# An antibody Fv against an Oscillospiraceae topoisomerase

Target topoisomerase sequence: MIDRRYNSGEQFVMYSKEEIEAARNTDMVRFLEQHEGFSFKSSDGWLICNEHDSLKINPDRYTWHWYSRNLFGKGAIDWLCKVNGYGFKDAVARLIMRGGEGI

Starting Fv sequence: VH: QVQLVQSGAEVKKPGASVKVSCKASGYTFTDYLMHWVRQAPGQGLEWIGYISPKKGNAYYNQKFKNRVTMTRDTSTSTAYMELSRLRSEDTAVYYCARGGYAGGGYDDVLDIWGQGTTLTVSS VL: DIQMTQSPSSLSASVGDRVTITCKASQSVTSVGVSYLNWYQQKPGKAPKLLIYAASDLESGVPSRFSGSGSGTDFTLTISPVQAEDFATYYCQQDFQDHITFGAGTKLELK

Predicted complex (target, then binder):
Amino acid sequence: MIDRRYNSGEQFVMYSKEEIEAARNTDMVRFLEQHEGFSFKSSDGWLICNEHDSLKINPDRYTWHWYSRNLFGKGAIDWLCKVNGYGFKDAVARLIMRGGEGI
Amino acid sequence: QVQLVQSGAEVKKPGASVKVSCKASGYTFTDYLMHWVRQAPGQGLEWIGYISPKKGNAYYNQKFKNRVTMTRDTSTSTAYMELSRLRSEDTAVYYCARGGYAGGGYDDVLDIWGQGTTLTVSS
Amino acid sequence: DIQMTQSPSSLSASVGDRVTITCKASQSVTSVGVSYLNWYQQKPGKAPKLLIYAASDLESGVPSRFSGSGSGTDFTLTISPVQAEDFATYYCQQDFQDHITFGAGTKLELK
């Protein structure tokens, strides 16, 4: 993968930079379809969640904004932490088991 | 060798349009977002927007909305930026820059830049 | 949109000096331990060149005298020791939001 970013905090000692990068490179749309059961419609290169019409996703950058909840983030790790209440360690573990697709 | 080569300098009058090209080589053109950044004389860098070469969709800085159009030709690995209704304030060097992985990367680091295209808008 | 404020706007240094340049974001560009903050060098008449990404990671081929640090809203580029080829303008850039923004630049001049 070509994502240049690595985490540097204490929580990253348990995982290599490569493992964290693999978790971060999870296909965000497929992840949400499988993990949350969401479906999406396309609008001008953005994806709008059918189940939550205030949830908007940029699939090219993995950015997401849930306007009605005033939440935003980048990628599946952020989603698991901010929406599902995971700790960082558990979020990474969830995503690296099967390439972040949930098996 | 990864390289972005831009079209040559342009001189335009106010109200005209300009279309700048940026030809990529040495990497898979559709794998990375392509950004456009400009720099007015003596000024800093100003982001204009990006295009996904894979999908053809673009995201623009609101400042340029309705005046900028970004396109690409995947068969020639070339990105284009067109700026219309030119004003003297559009006088700048225009750069293309390779951004992050278009298949869903987190970053948008501009790691490869074109040489720049000088646009002069004058009466 | 996140505004990036660089300081100083310019500074003078001699070869061998240690210099620091700061960049402040109007809101955090750090999320889940990742800082979306990059540094570029630009010499007159040339395109910008990537130096540092993710606040502190050196781009391939960049000399180790360049270093970056910081998180949240406050970031620093350090050059130590300054070499003759380092006299240039330096820009920070956030890539946290879809809307990319740059700092106004810091010009490093020979004293």

The site includes a target loop, P59 to R61, flanked by strands bearing W46, N58, T63, H65, F72 and K74. Helices contribute E21, R24, D78, C81 and F88.

Binder residues are marked heavy or light and numbered sequentially along each chain; all other residues belong to the target. Every structure and outcome here is computed, not measured in a laboratory. Each variant is compared with its parent, the best design up to that point.

## The heavy loops and light CDR1

What is your best estimate: does G to I at heavy position 105 strengthen, weaken or preserve binding?

Prediction: It strengthens binding greatly, by this estimate. The glycine in heavy CDR3 only grazes target D60 and R61, whereas isoleucine rests against R24. The pose shifts, heavy Y106 loses contacts with R24 and K74, and heavy G103 gains a backbone hydrogen bond to D60. Arginine's long hydrocarbon stem plausibly suits a nonpolar partner. This variant becomes the parent.

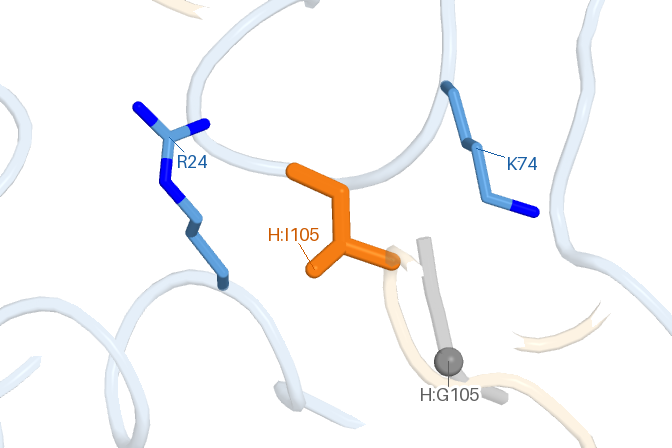
G to I at heavy position 105 near target R24 and K74, with the old binder overlaid on the new pose, the old residue gray, the new orange and the target blue. The close-ups each come from a single predicted structure, whose polar contacts are dashed; the text follows the consensus of the predictions, so the two can differ.

Weaker or stronger: the binder with Y to E at heavy position 50, N to R at heavy 57 and G to D at heavy 103?

Prediction: Much weaker. The glutamate and arginine, both in heavy CDR2, form salt bridges with target R61 and D60, respectively. However, the pose moves, the tyrosine's hydrogen bonds to N58 and D60 vanish, and heavy 103 loses its backbone bond to D60. This variant alone cannot apportion the blame.

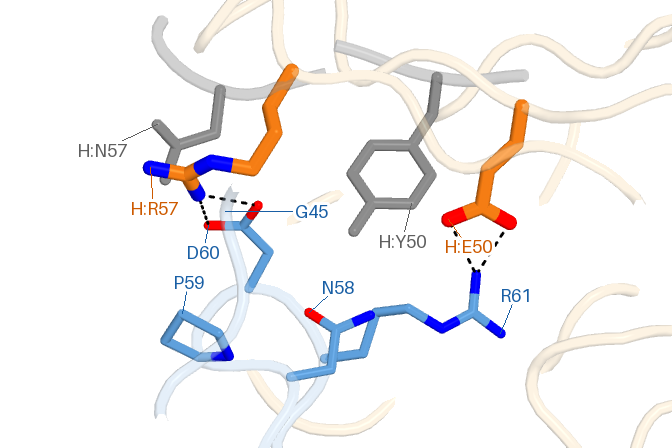
Y to E at heavy position 50 and N to R at heavy 57, with target G45 and N58 through R61.

Does V to K at light position 32 disrupt association with the target?

Prediction: Yes, modelled association is severely disrupted. In the parent, this CDR1 valine nestles against target D78, C81 and F88 while its backbone bonds to R24. The variant has no reliable pose to inspect, but a long, charged side chain probably fits this partly nonpolar patch poorly.

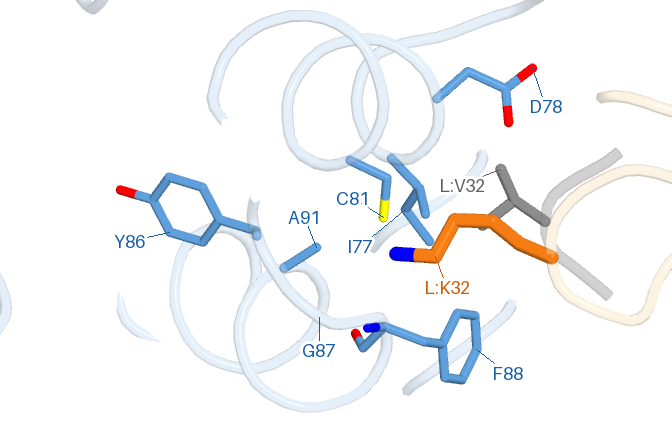
V to K at light position 32, overlaid on the parent's pose near target D78, C81 and F88.

Is the variant with only Y to E at heavy position 50 a stronger or weaker binder than the parent?

Prediction: Far weaker. Tyrosine hydrogen-bonds to target N58 and D60 and lies against D60 and R61. Glutamate engages only R61, and heavy L33 loses its own contact there. The new salt bridge apparently cannot replace the ring and hydroxyl.

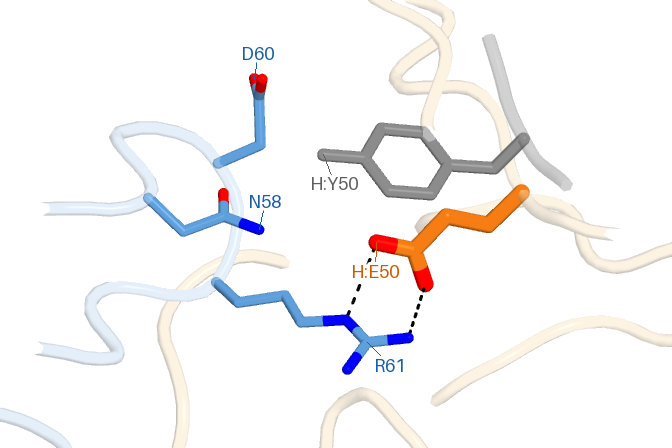
Y to E at heavy position 50, with target N58, D60 and R61.

Do G to E at heavy position 103, Y to Q at light 36 and D to T at light 98 together compromise binding?

Prediction: Yes, expected binding falls sharply, and no dependable pose emerges. In the parent, heavy G103 bonds to target D60's backbone and light Y36 leans on K74, while light D98 pairs with R61 and hydrogen-bonds to T63 and H65. Disturbing any of these could be responsible.

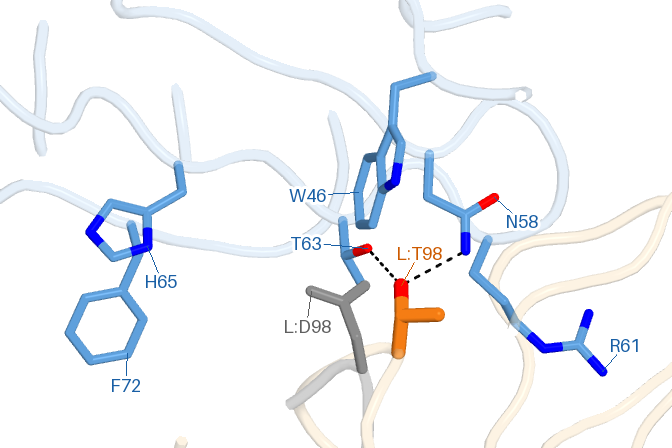
D to T at light position 98, with target W46, R61, T63 and H65.

Would you estimate that S to R at heavy position 52, V to Y at light 32 and V to Q at light 34 strengthen, weaken or preserve binding?

Prediction: They weaken it, by this estimate. Tyrosine keeps valine's contacts and adds target K82, and glutamine still meets R24. Arginine gains a salt bridge to D60 as heavy K55 loses its own, suggesting an exchange with little net benefit. The individual effects remain unresolved.

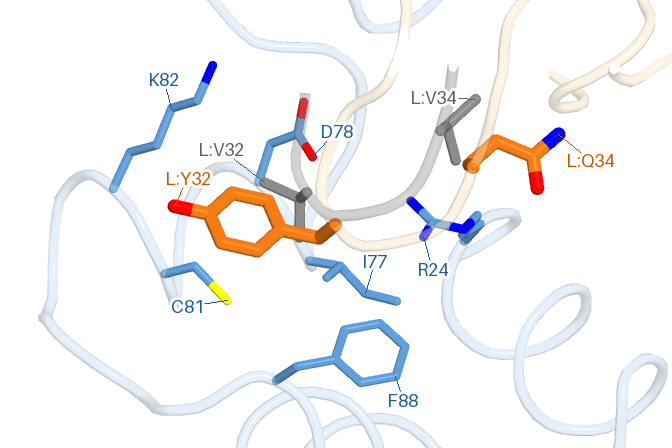
V to Y at light position 32 and V to Q at light 34, with target R24, D78, K82 and F88.

## Beside target R24

Weaker or stronger: the binder with V to I at light position 34?

Prediction: Neither. Isoleucine sits against target R24 just as valine does. Heavy I105 gains contact with K74 without evident benefit, and the parent stays.

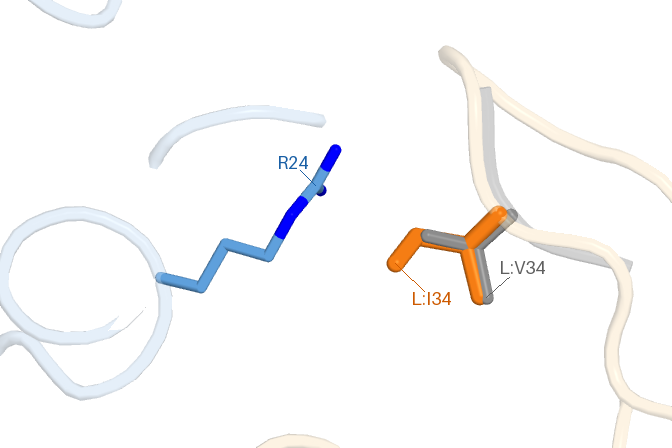
V to I at light position 34, beside target R24.

Does V to L at light position 34 disrupt association?

Prediction: No, modelled association is promoted, and leucine is carried forward. It too rests on target R24, with heavy I105 reaching K74, but heavy Y106 also gains a hydrogen bond to E21. Leucine and isoleucine are the same size, so branching farther from the backbone may be what helps.

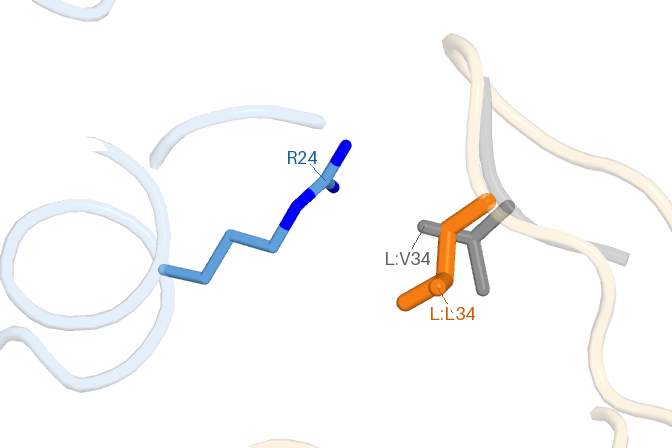
V to L at light position 34, beside target R24.

## Around target D60 and R61

Is the variant with Y to T at heavy position 59 a stronger or weaker binder than the parent?

Prediction: Weaker. This CDR2 tyrosine only brushes target N58 and R61, and threonine makes no lasting contact. Such faint contacts do not explain the decline.

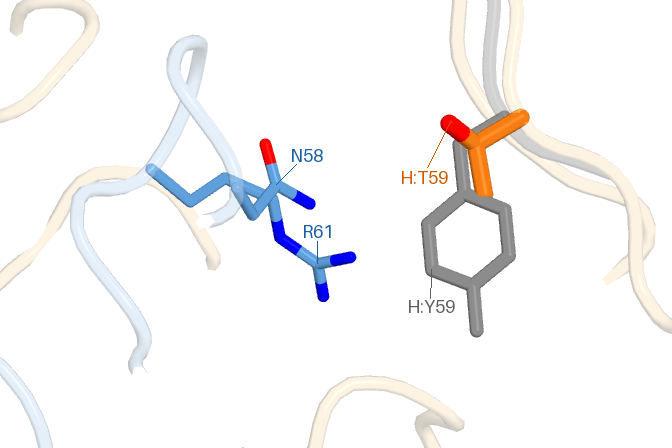
Y to T at heavy position 59, with target N58 and R61.

Does K to R at heavy position 55 compromise binding?

Prediction: No, expected binding matches the parent's, and lysine stays. Arginine preserves the salt bridge to target D60 and trades a hydrogen bond to P59's backbone for packing against both residues, while heavy Y50 releases D60. Either positive side chain seems adequate.

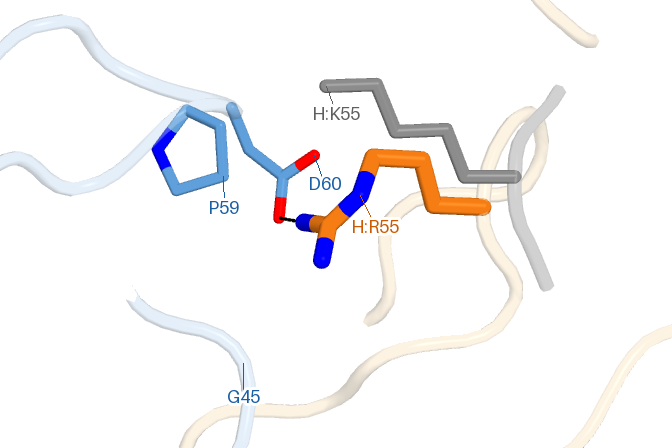
K to R at heavy position 55, with target G45, P59 and D60.

By your estimate, do Y to S at heavy position 59, Y to H at heavy 106 and D to G at light 57 strengthen, weaken or preserve binding?

Prediction: They weaken it greatly, by this estimate, and the pose shifts. Serine scarcely reaches target R61. Histidine keeps the hydrogen bond to E21 but loses tyrosine's packing there. Glycine, in light CDR2, removes a like-charge approach to E21 but also a salt bridge to K17. Several losses may add up.

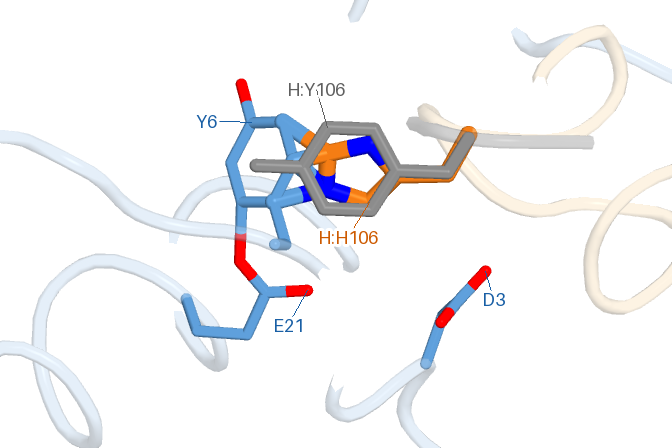
Y to H at heavy position 106, with target D3, Y6 and E21.

Weaker or stronger: the binder with L to D at heavy position 33?

Prediction: Much weaker. This CDR1 residue exchanges packing against target R61 for a salt bridge, and heavy Y50 loses its hydrogen bonds to N58 and D60. As at heavy 50, covering the arginine seems worth more than another acid, perhaps because stripping water from a carboxylate is costly.

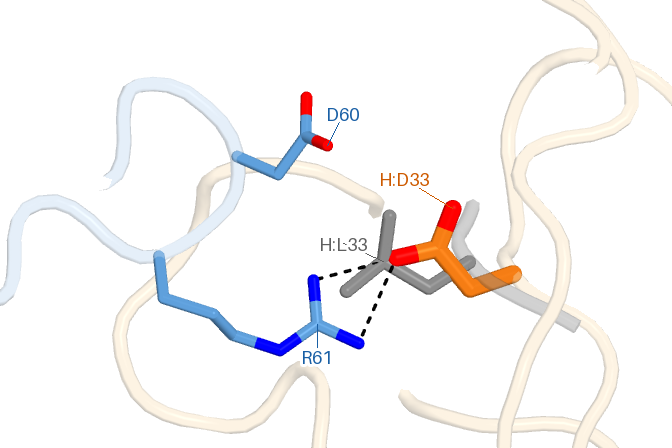
L to D at heavy position 33, with target D60 and R61.

Does D to L at light position 98 disrupt association?

Prediction: Yes, modelled association suffers badly. Leucine fits against target W46, R61 and T63 and keeps the backbone bond to R61. It cannot reproduce this CDR3 aspartate's salt bridge to R61 or its hydrogen bonds to T63 and H65, a polar network that appears to outweigh packing here.

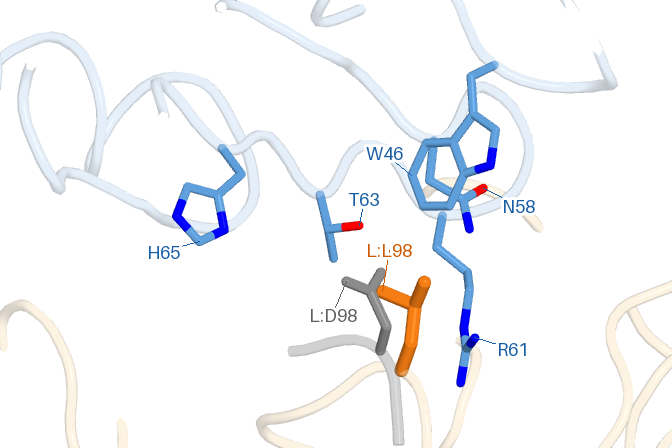
D to L at light position 98, with target W46, R61, T63 and H65.

Is the variant with K to R at heavy position 55, D to R at heavy 107 and F to L at light 96 a stronger or weaker binder than the parent?

Prediction: Stronger, and all three mutations carry forward. Heavy R55 keeps the salt bridge to target D60 and bonds to the backbone of G45 instead of P59. Heavy 107 gives up R61 packing and a K74 salt bridge to hydrogen-bond with D60's backbone. Light L96 touches F72, as phenylalanine does. The heavy 55 mutation is neutral alone, so the gain probably involves the other two or the combination.

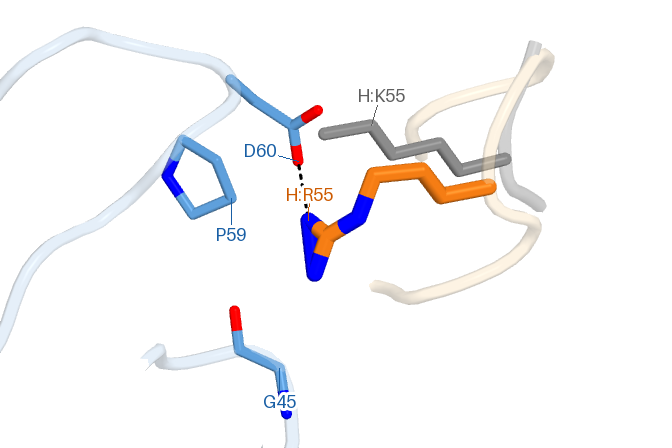
K to R at heavy position 55, near target G45, P59 and D60.

## The helical patch at target D78

Does V to D at light position 32 compromise binding relative to this parent?

Prediction: Yes, expected binding declines. Aspartate gains a salt bridge to target R24 and touches I77, but abandons C81 and F88. Losing that nonpolar contact, with an acid now near D78, probably outweighs the gain.

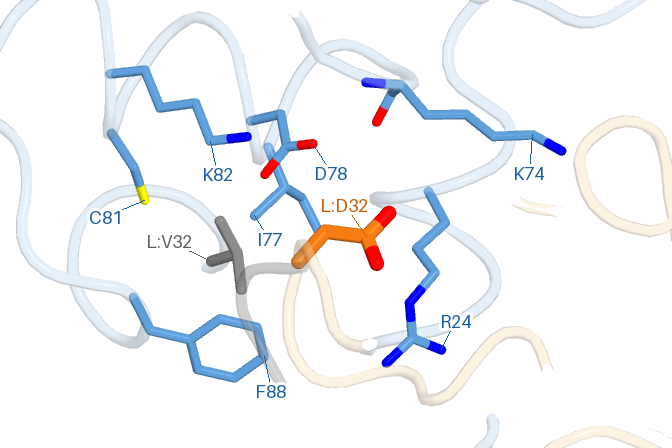
V to D at light position 32, with target R24, I77, D78, C81 and F88.

What is your estimate for V to T at light position 32: is binding strengthened, weakened or preserved?

Prediction: Preserved, by this estimate, so valine stays. Threonine loses target F88 but keeps D78 and C81, touches I77 and adds hydrogen bonds to R24 and D78. Taken with the lysine, aspartate and tyrosine-containing variants, this suggests a preference for a small, branched, uncharged residue.

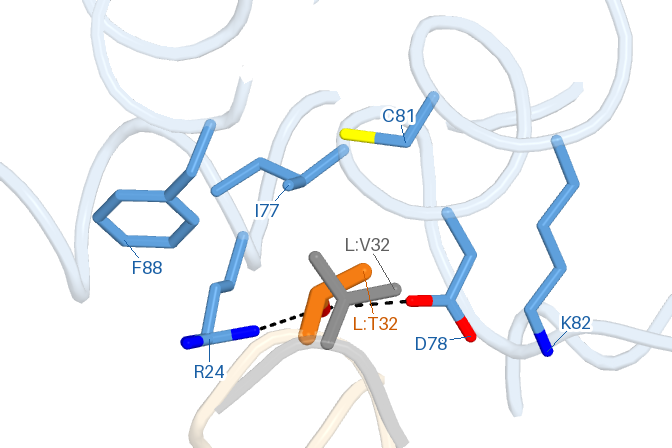
V to T at light position 32, with target R24, I77, D78, C81 and F88.

## The whole interface

The best design is predicted to bind far better than the start, with a confidently modelled interface. Its mutations give it heavy R55, I105 and R107, and light L34 and L96.

Final sequence: VH: QVQLVQSGAEVKKPGASVKVSCKASGYTFTDYLMHWVRQAPGQGLEWIGYISPKRGNAYYNQKFKNRVTMTRDTSTSTAYMELSRLRSEDTAVYYCARGGYAGGIYRDVLDIWGQGTTLTVSS VL: DIQMTQSPSSLSASVGDRVTITCKASQSVTSVGLSYLNWYQQKPGKAPKLLIYAASDLESGVPSRFSGSGSGTDFTLTISPVQAEDFATYYCQQDLQDHITFGAGTKLELK

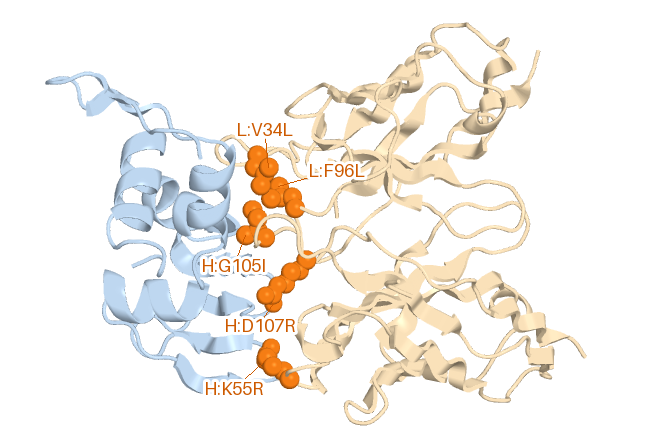
The final complex, with the target pale blue, the binder pale orange and side chains that differ from the start as orange spheres.

Around target R61, the predictions favor packing from leucine at heavy 33 and tyrosine at heavy 50, with aspartate at light 98 supplying charge and hydrogen bonds. Beside target D60, heavy 55 accepts lysine or arginine. Heavy R107 and light L96 are supported only together with heavy R55, and tyrosine is preferred at heavy 59 for unclear reasons.

On the helical side, they favor isoleucine at heavy 105 and leucine at light 34 against target R24, and valine or threonine at light 32. They disfavor acids at heavy 33 and 50, either charge at light 32, and leucine at light 98. At the positions sampled, a new salt bridge generally does not repay the packing or hydrogen bonds it displaces.